# Variants of a minibinder against a ferric uptake regulation protein

The target was the ferric uptake regulation protein from Thermoproteaceae.

Target sequence: METFNLLKEKGYRLTPQRMEVVKIVLDKLEKREHPTFNDIVNEVKARMPSISASTVYNILRLLEENGIVVSFENNGRTYYDKAEPHINVVCIDSDKVIDVEDGELISLFKSKGIRPISIVVKAVCS

Starting binder sequence: QPLFTFDLHLADYDTAEAFIEALFREALRRLDYIKAENGYISDETEARFFAYMREVFRLERRLLRQ

Predicted starting complex, target first:
Amino acid sequence: METFNLLKEKGYRLTPQRMEVVKIVLDKLEKREHPTFNDIVNEVKARMPSISASTVYNILRLLEENGIVVSFENNGRTYYDKAEPHINVVCIDSDKVIDVEDGELISLFKSKGIRPISIVVKAVCS
Amino acid sequence: QPLFTFDLHLADYDTAEAFIEALFREALRRLDYIKAENGYISDETEARFFAYMREVFRLERRLLRQ
């Protein structure tokens, strides 16, 4: 509900259809699976067969522009995650994305007046 | 032929912003067409779509001096 109120305050028109897509997307991101755009389109289509890929893209862009979702690229694919203080290691030598829990690193940024909503580290993991 | 290539020219638009919007809109329309024809979006199609979108955003920054 907080997400919908933020978007309404910013002047976005949220039809019932768009609100349902937002809900599906946010629920999928809660699973911490780092879905690609294609994964999200397939999830939405399974529940709302008439929804176009462009609608899903526009919703993801809207969520990203408002700091609710973040994206990162690996091997030509775009992955999505919740915008929260969290570290993802993107392994350039595979398709692997590793979740790293490091509260000290997050606190270091905060001590400098920076509140991260995502940290992405591109690395060799093998 | 590349999946996301369109015969659009800056000179045909009143503003650079209108041209950029058209490039964006045609890519989304093409993505919808591909999904409708194939019933899904392949990993390759996704990669080509985002490669194209990055070029459009790069062009937007150059033309609008952001």

All structures and binding outcomes described here were predicted from models of the target–binder complex, and none was measured.

1. I41H + M53Y was predicted to be deleterious relative to the starting design. In the binder's loop, Ile41 had rested against target Asn38 and hydrogen-bonded to it through the backbone, while Met53 on binder helix 2 had lain against target Tyr57. With both replaced by aromatic residues, the binder could not be placed reliably. The rigid rings may have fitted poorly, but their effects could not be separated. The starting design remained the incumbent.

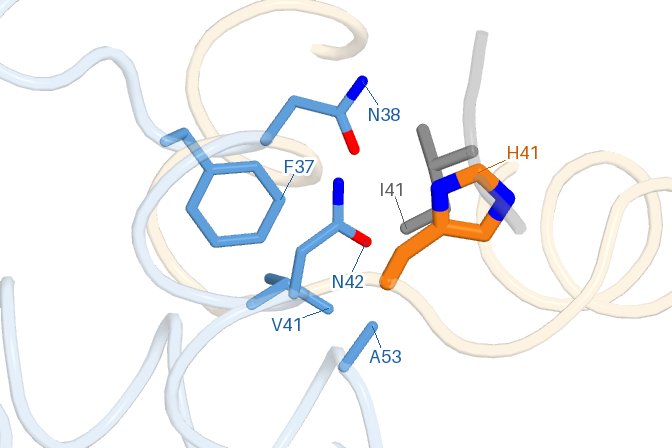
I41H laid onto the earlier pose, with the old side chain gray, the new one orange and target residues, including Phe37, Asn38 and Asn42, blue. Only one of the repeated predictions is pictured each time, with dashes for its possible hydrogen bonds; only those that persist from model to model count as bonds in the text.

2. The calculation disfavored R25E + I41V. Arg25, on binder helix 1, had made no consistent contact with the target, whereas binder Ile41 had sat against target Asn38. The variant had no well-defined binding mode. Valine's shorter reach may have loosened the loop contact, although the accompanying charge reversal could also have mattered.

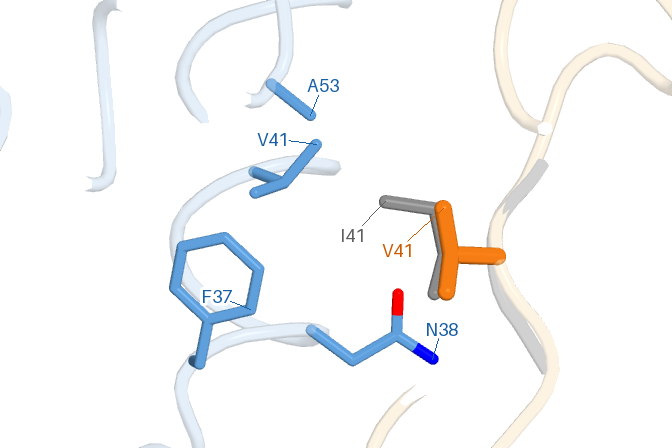
I41V superimposed on the earlier pose, near target Phe37, Asn38, Val41 and Ala53.

3. E46H was expected to hurt binding. From helix 2, binder Glu46 had packed against target Phe37 and Asn38 and hydrogen-bonded to the backbone of both. A carboxylate suits exposed backbone amides near the start of a helix, and a largely neutral histidine probably could not substitute for it. No dependable pose emerged, and the glutamate stayed.

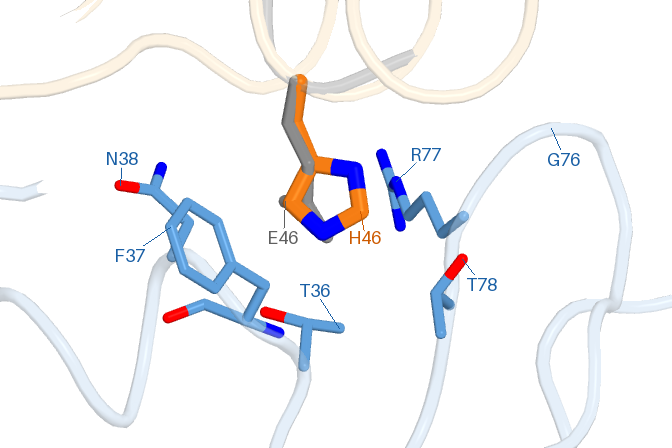
E46H laid onto the earlier pose, with target residues including Phe37, Asn38, Arg77 and Thr78.

4. L31I was computed to be favorable and gave a new incumbent. Leu31 on binder helix 1 had packed against target Phe37 and Ala53, but the isoleucine only grazed Ala53. The mutation kept the side chain hydrophobic while moving its branch nearer the backbone. The reduced contact did not explain the gain.

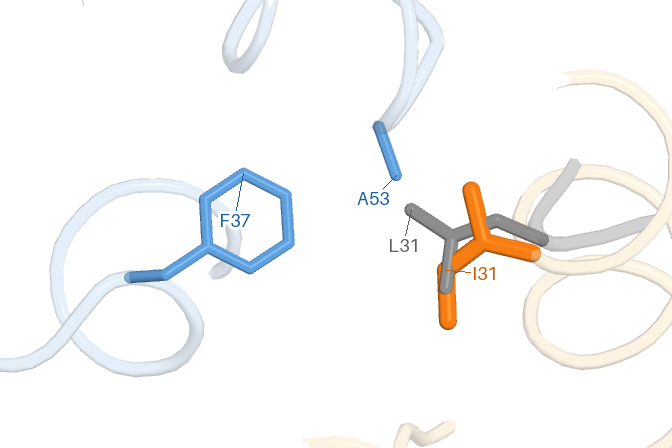
L31I beside target Phe37 and Ala53.

5. L28D, made on the Ile31 incumbent, was predicted to be deleterious. Binder Leu28, also on helix 1, had covered target Ser54 and Tyr57, and with aspartate there the binder found no convincing placement. In this background, a short charged side chain apparently gave up nonpolar packing without gaining enough in return. The variant was set aside.

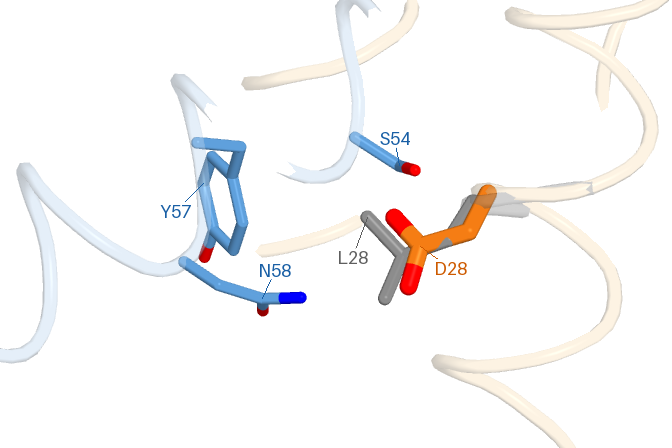
L28D superimposed on the earlier pose, near target Ser54, Tyr57 and Asn58.

6. F24E + L28D was favored by the calculation, and both mutations were carried forward. On binder helix 1, Phe24 had only brushed target Arg61, whereas Glu24 lay against target Ser54 and hydrogen-bonded to Asn58. Binder Asp28 gave up the leucine's contact with target Tyr57 and nestled against Ser52 and Ser54, hydrogen-bonding to both and to the Ser54 backbone. The pose shifted as well: binder Asp32 exchanged its hydrogen bonds to target Ala53 and Ser54 for a salt bridge with Lys45, and binder Phe49 reached target Phe37. Since L28D alone had been disfavored, its effect depended on position 24. The two carboxylates plausibly supported the new arrangement together, accepting hydrogen bonds from a patch rich in hydroxyl and amide groups.

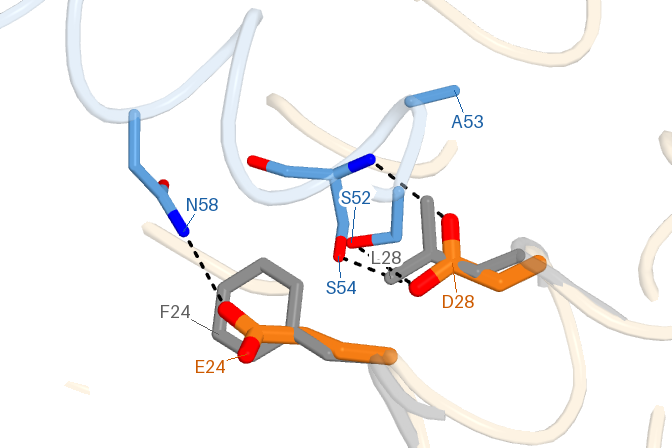
F24E + L28D, with the old binder laid onto the new pose beside target Ser52, Ala53, Ser54 and Asn58.

7. F49Y was computed to be strongly unfavorable. Phe49 on binder helix 2 had contacted target Phe37, Ala53 and Ser54. Tyrosine kept the first two contacts and replaced the third with a hydrogen bond to the Ser54 backbone. That bond may not have repaid the cost of burying a hydroxyl, though the contacts alone hardly accounted for so large a loss.

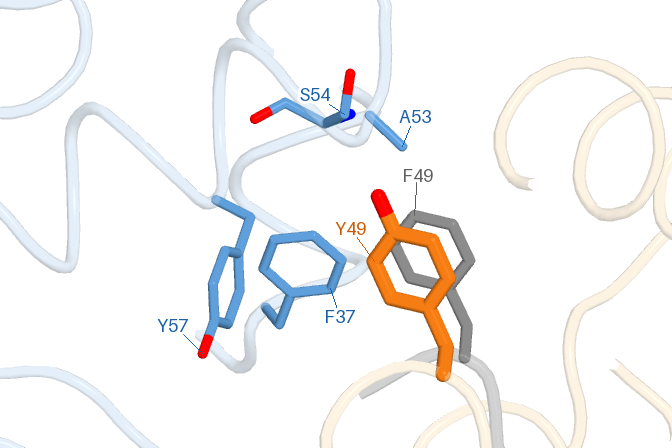
F49Y among target Phe37, Ala53, Ser54 and Tyr57.

8. M53K was expected to hurt considerably. Binder Met53 had rested on target Ser54 and Tyr57, and the lysine variant could not be positioned with confidence. Both side chains are long and flexible, so the likely difficulty was the charged amino group, which would be costly to strip of water in a site suited to a thioether.

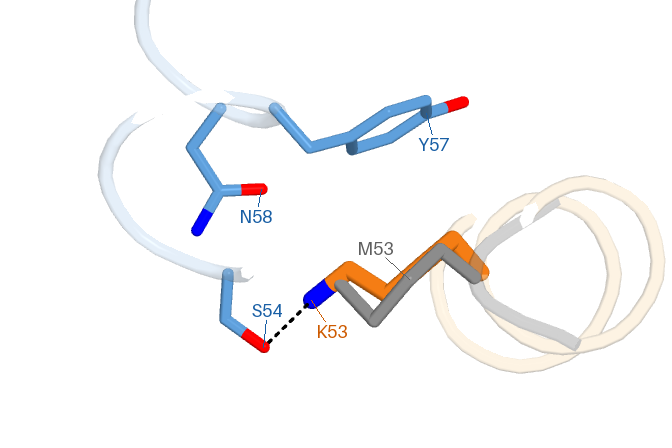
M53K near target Ser54, Tyr57 and Asn58.

9. The calculation strongly disfavored E24Y. Tyrosine at binder position 24 still packed against target Ser54, but the glutamate's hydrogen bond to target Asn58 was gone. This suggested that covering the serine was insufficient, and that the polar interaction or the negative charge mattered in this pose.

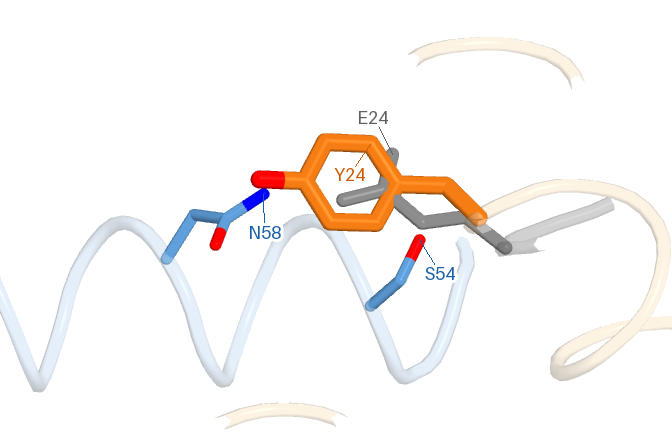
E24Y beside target Ser54 and Asn58.

10. R54I was predicted to be highly deleterious. Arg54 on binder helix 2 had formed a salt bridge with target Glu73, which isoleucine could not make, and the variant lacked a reliable pose. Loss of the charge pair was one plausible cause. A β-branched residue may also have suited the helix less well than arginine did.

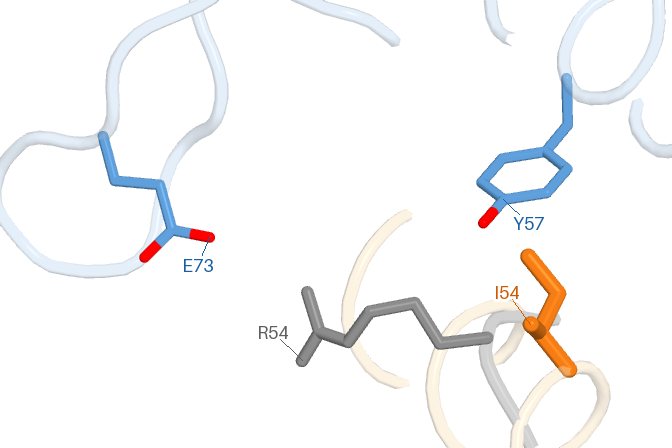
R54I laid onto the earlier pose, with target Tyr57 and Glu73.

11. E24G was computed to be very unfavorable. Without a side chain, binder residue 24 lost its hydrogen bond to target Asn58 and scarcely reached Ser54. Glycine may also have destabilized helix 1, but the missing bond was a feature it shared with the tyrosine variant. The incumbent kept Glu24.

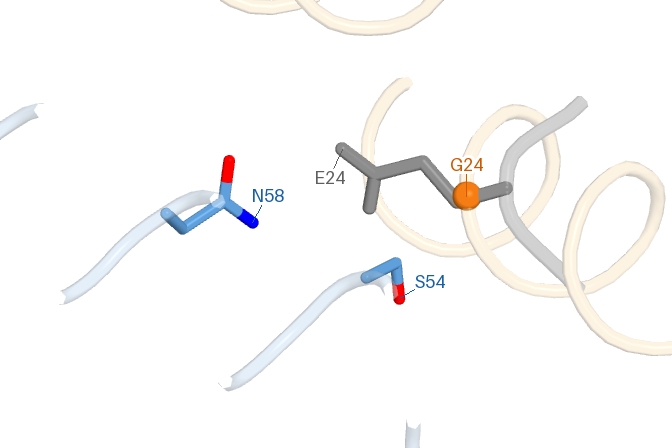
E24G next to target Ser54 and Asn58.

12. F57R was predicted to be beneficial and joined the incumbent. Phe57 on binder helix 2 had leaned against target Arg61. The new arginine preserved that packing and added a hydrogen bond to target Asn58, while binder Phe50 lost a contact with target Tyr80. The mutation brought two positive charges close together, but a long side chain able both to pack and to donate a hydrogen bond apparently outweighed the repulsion.

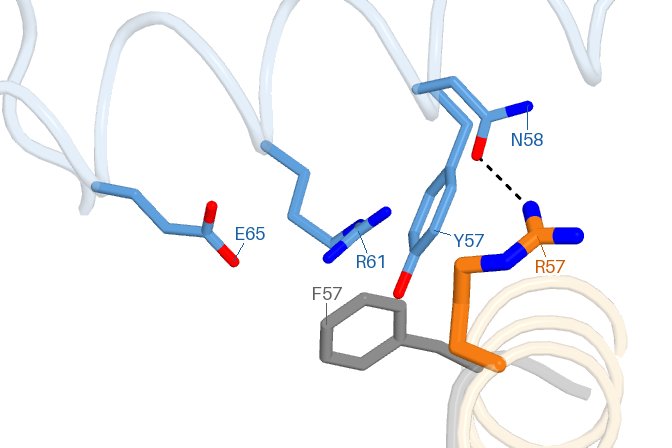
F57R with target Tyr57, Asn58, Arg61 and Glu65.

13. The reversion D28L was predicted to be neutral, so the incumbent kept Asp28. Leucine gave up the hydrogen bonds to target Ser52 and Ser54 and packed against Ser54 and Tyr57, and the pose moved again. Binder Asp32 left target Lys45 and regained the backbone of Ala53 and Ser54, while binder Glu24 left target Ser54 and Asn58 for a salt bridge with Arg61. The binder thus seemed to have two comparable arrangements, with either Asp28 or Asp32 presenting a carboxylate to the target backbone at Ser54.

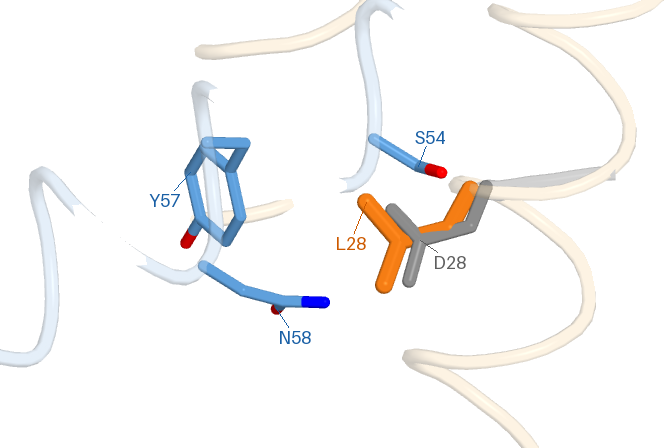
D28L, with the old binder laid onto the new pose near target Ser54, Tyr57 and Asn58.

14. E24S was expected to hurt. Serine at binder position 24 made only glancing contact with target Ser54 and no hydrogen bond to Asn58. Although polar, it was presumably too short to span the gap. Together with tyrosine and glycine, it pointed to a need for glutamate's combination of reach and a terminal carboxylate.

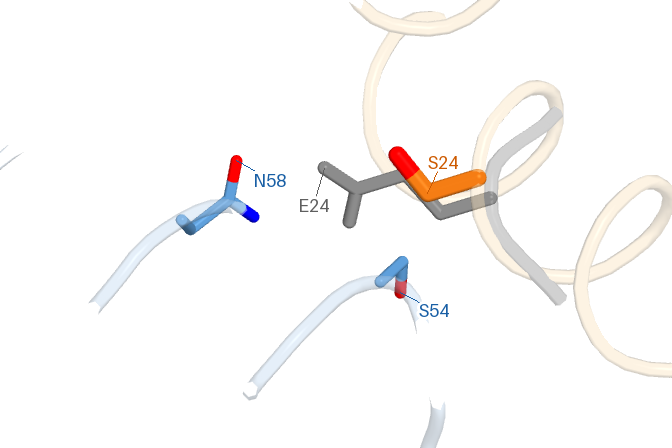
E24S alongside target Ser54 and Asn58.

15. The calculation favored F50L, and this variant became the incumbent. Phe50 on binder helix 2 had touched target Phe37, Tyr57 and Thr78, and leucine retained the two aromatic partners. Nearby, binder Glu46 switched its hydrogen bond from the backbone of target Thr78 to that of Asn38. The smaller hydrophobic side chain may have let this part of the helix settle more comfortably against the target.

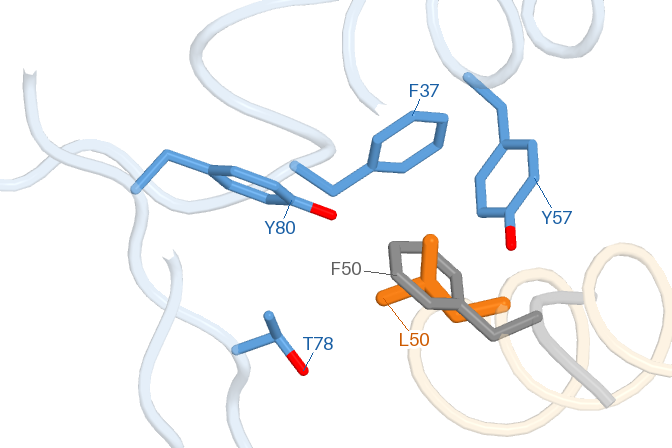
F50L among target Phe37, Tyr57, Thr78 and Tyr80.

16. D43N + F49L, both on binder helix 2, was computed to be markedly unfavorable. Asn43 still lay against target Arg77, but a hydrogen bond replaced the aspartate's salt bridge. Binder Leu49 kept target Phe37 while losing Ala53 and Ser54, and binder Glu46 lost its bond to the target Asn38 backbone. Either the lost charge or the reduced packing could have been responsible, and neither mutation was examined alone.

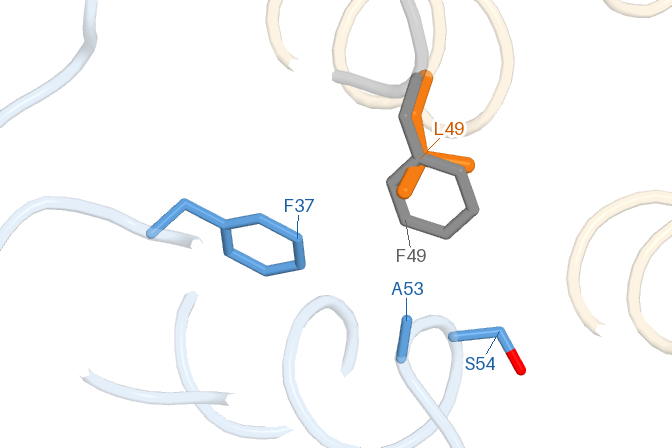
F49L beside target Phe37, Ala53 and Ser54.

17. R57I was expected to hurt substantially and was not kept. Binder Arg57 had hydrogen-bonded to target Asn58 and packed against target Arg61, and with isoleucine the binder's placement became uncertain. Phenylalanine had earlier supported a pose without that hydrogen bond, so isoleucine's shorter, β-branched shape may have contributed along with the loss of polarity.

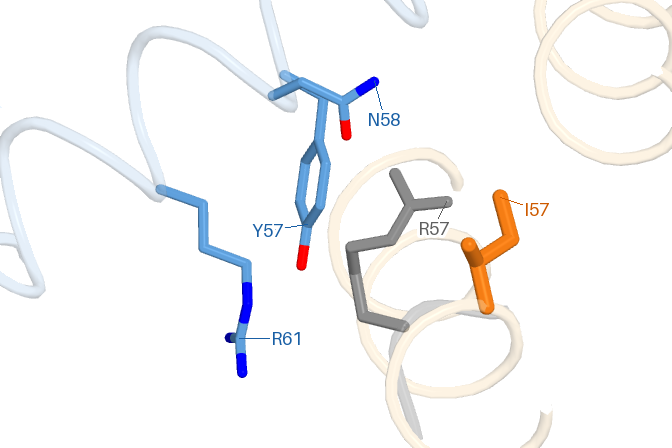
R57I superimposed on the earlier pose, near target Tyr57, Asn58 and Arg61.

The best design overall was variant 15, which carried F24E + L28D + L31I + F50L + F57R. The calculation favored it by a wide margin over the starting design, and its interface was predicted with confidence.

Final binder sequence: QPLFTFDLHLADYDTAEAFIEALEREADRRIDYIKAENGYISDETEARFLAYMREVRRLERRLLRQ

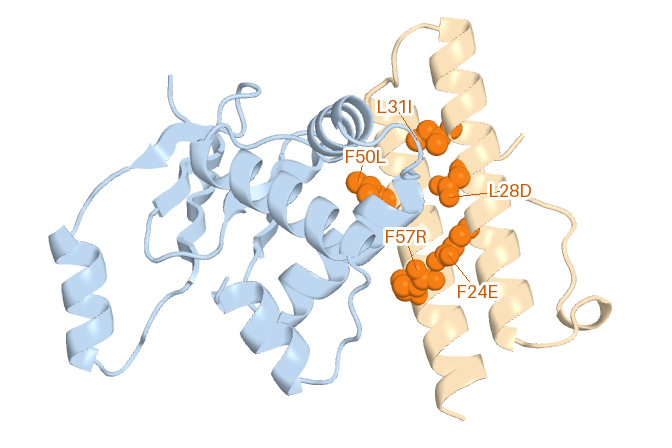
The whole final complex, with the target pale blue, the binder pale orange and the side chains that differ from the start shown as orange spheres.

Against this target, the predictions favored a nonpolar center surrounded by hydrogen bonds and charge pairs. Binder Phe49, Leu50 and Met53 formed that center, covering target Phe37, Ala53, Ser54 and Tyr57. Phenylalanine was preferred to tyrosine at binder position 49, leucine to phenylalanine at 50, and methionine to lysine at 53. Isoleucine was preferred to leucine at 31, for reasons the contacts left unclear.

At the target's polar patch of Ser52, Ser54 and Asn58, the models favored long side chains that reached Asn58, namely glutamate at binder position 24 and arginine at 57. Binder position 28 accepted aspartate or leucine about equally in a background containing Glu24, though aspartate was disfavored alongside Phe24. Elsewhere, the favored design paired binder Glu46 with the target Asn38 backbone, binder Asp43 with target Arg77, and binder Asp32 with target Lys45. Binder Ile41 rested on target Asn38, and binder Lys35 hydrogen-bonded to target Asn42, although the individual value of these two contacts was not isolated.

The predictions argued against adding a hydroxyl or a charge to the nonpolar center, replacing the binder's glutamates at 24 or 46, or combining a neutral residue at 43 with a smaller one at 49. They also argued against isoleucine in place of binder Arg57 or Arg54, even though the latter's salt bridge was not among the final design's contacts.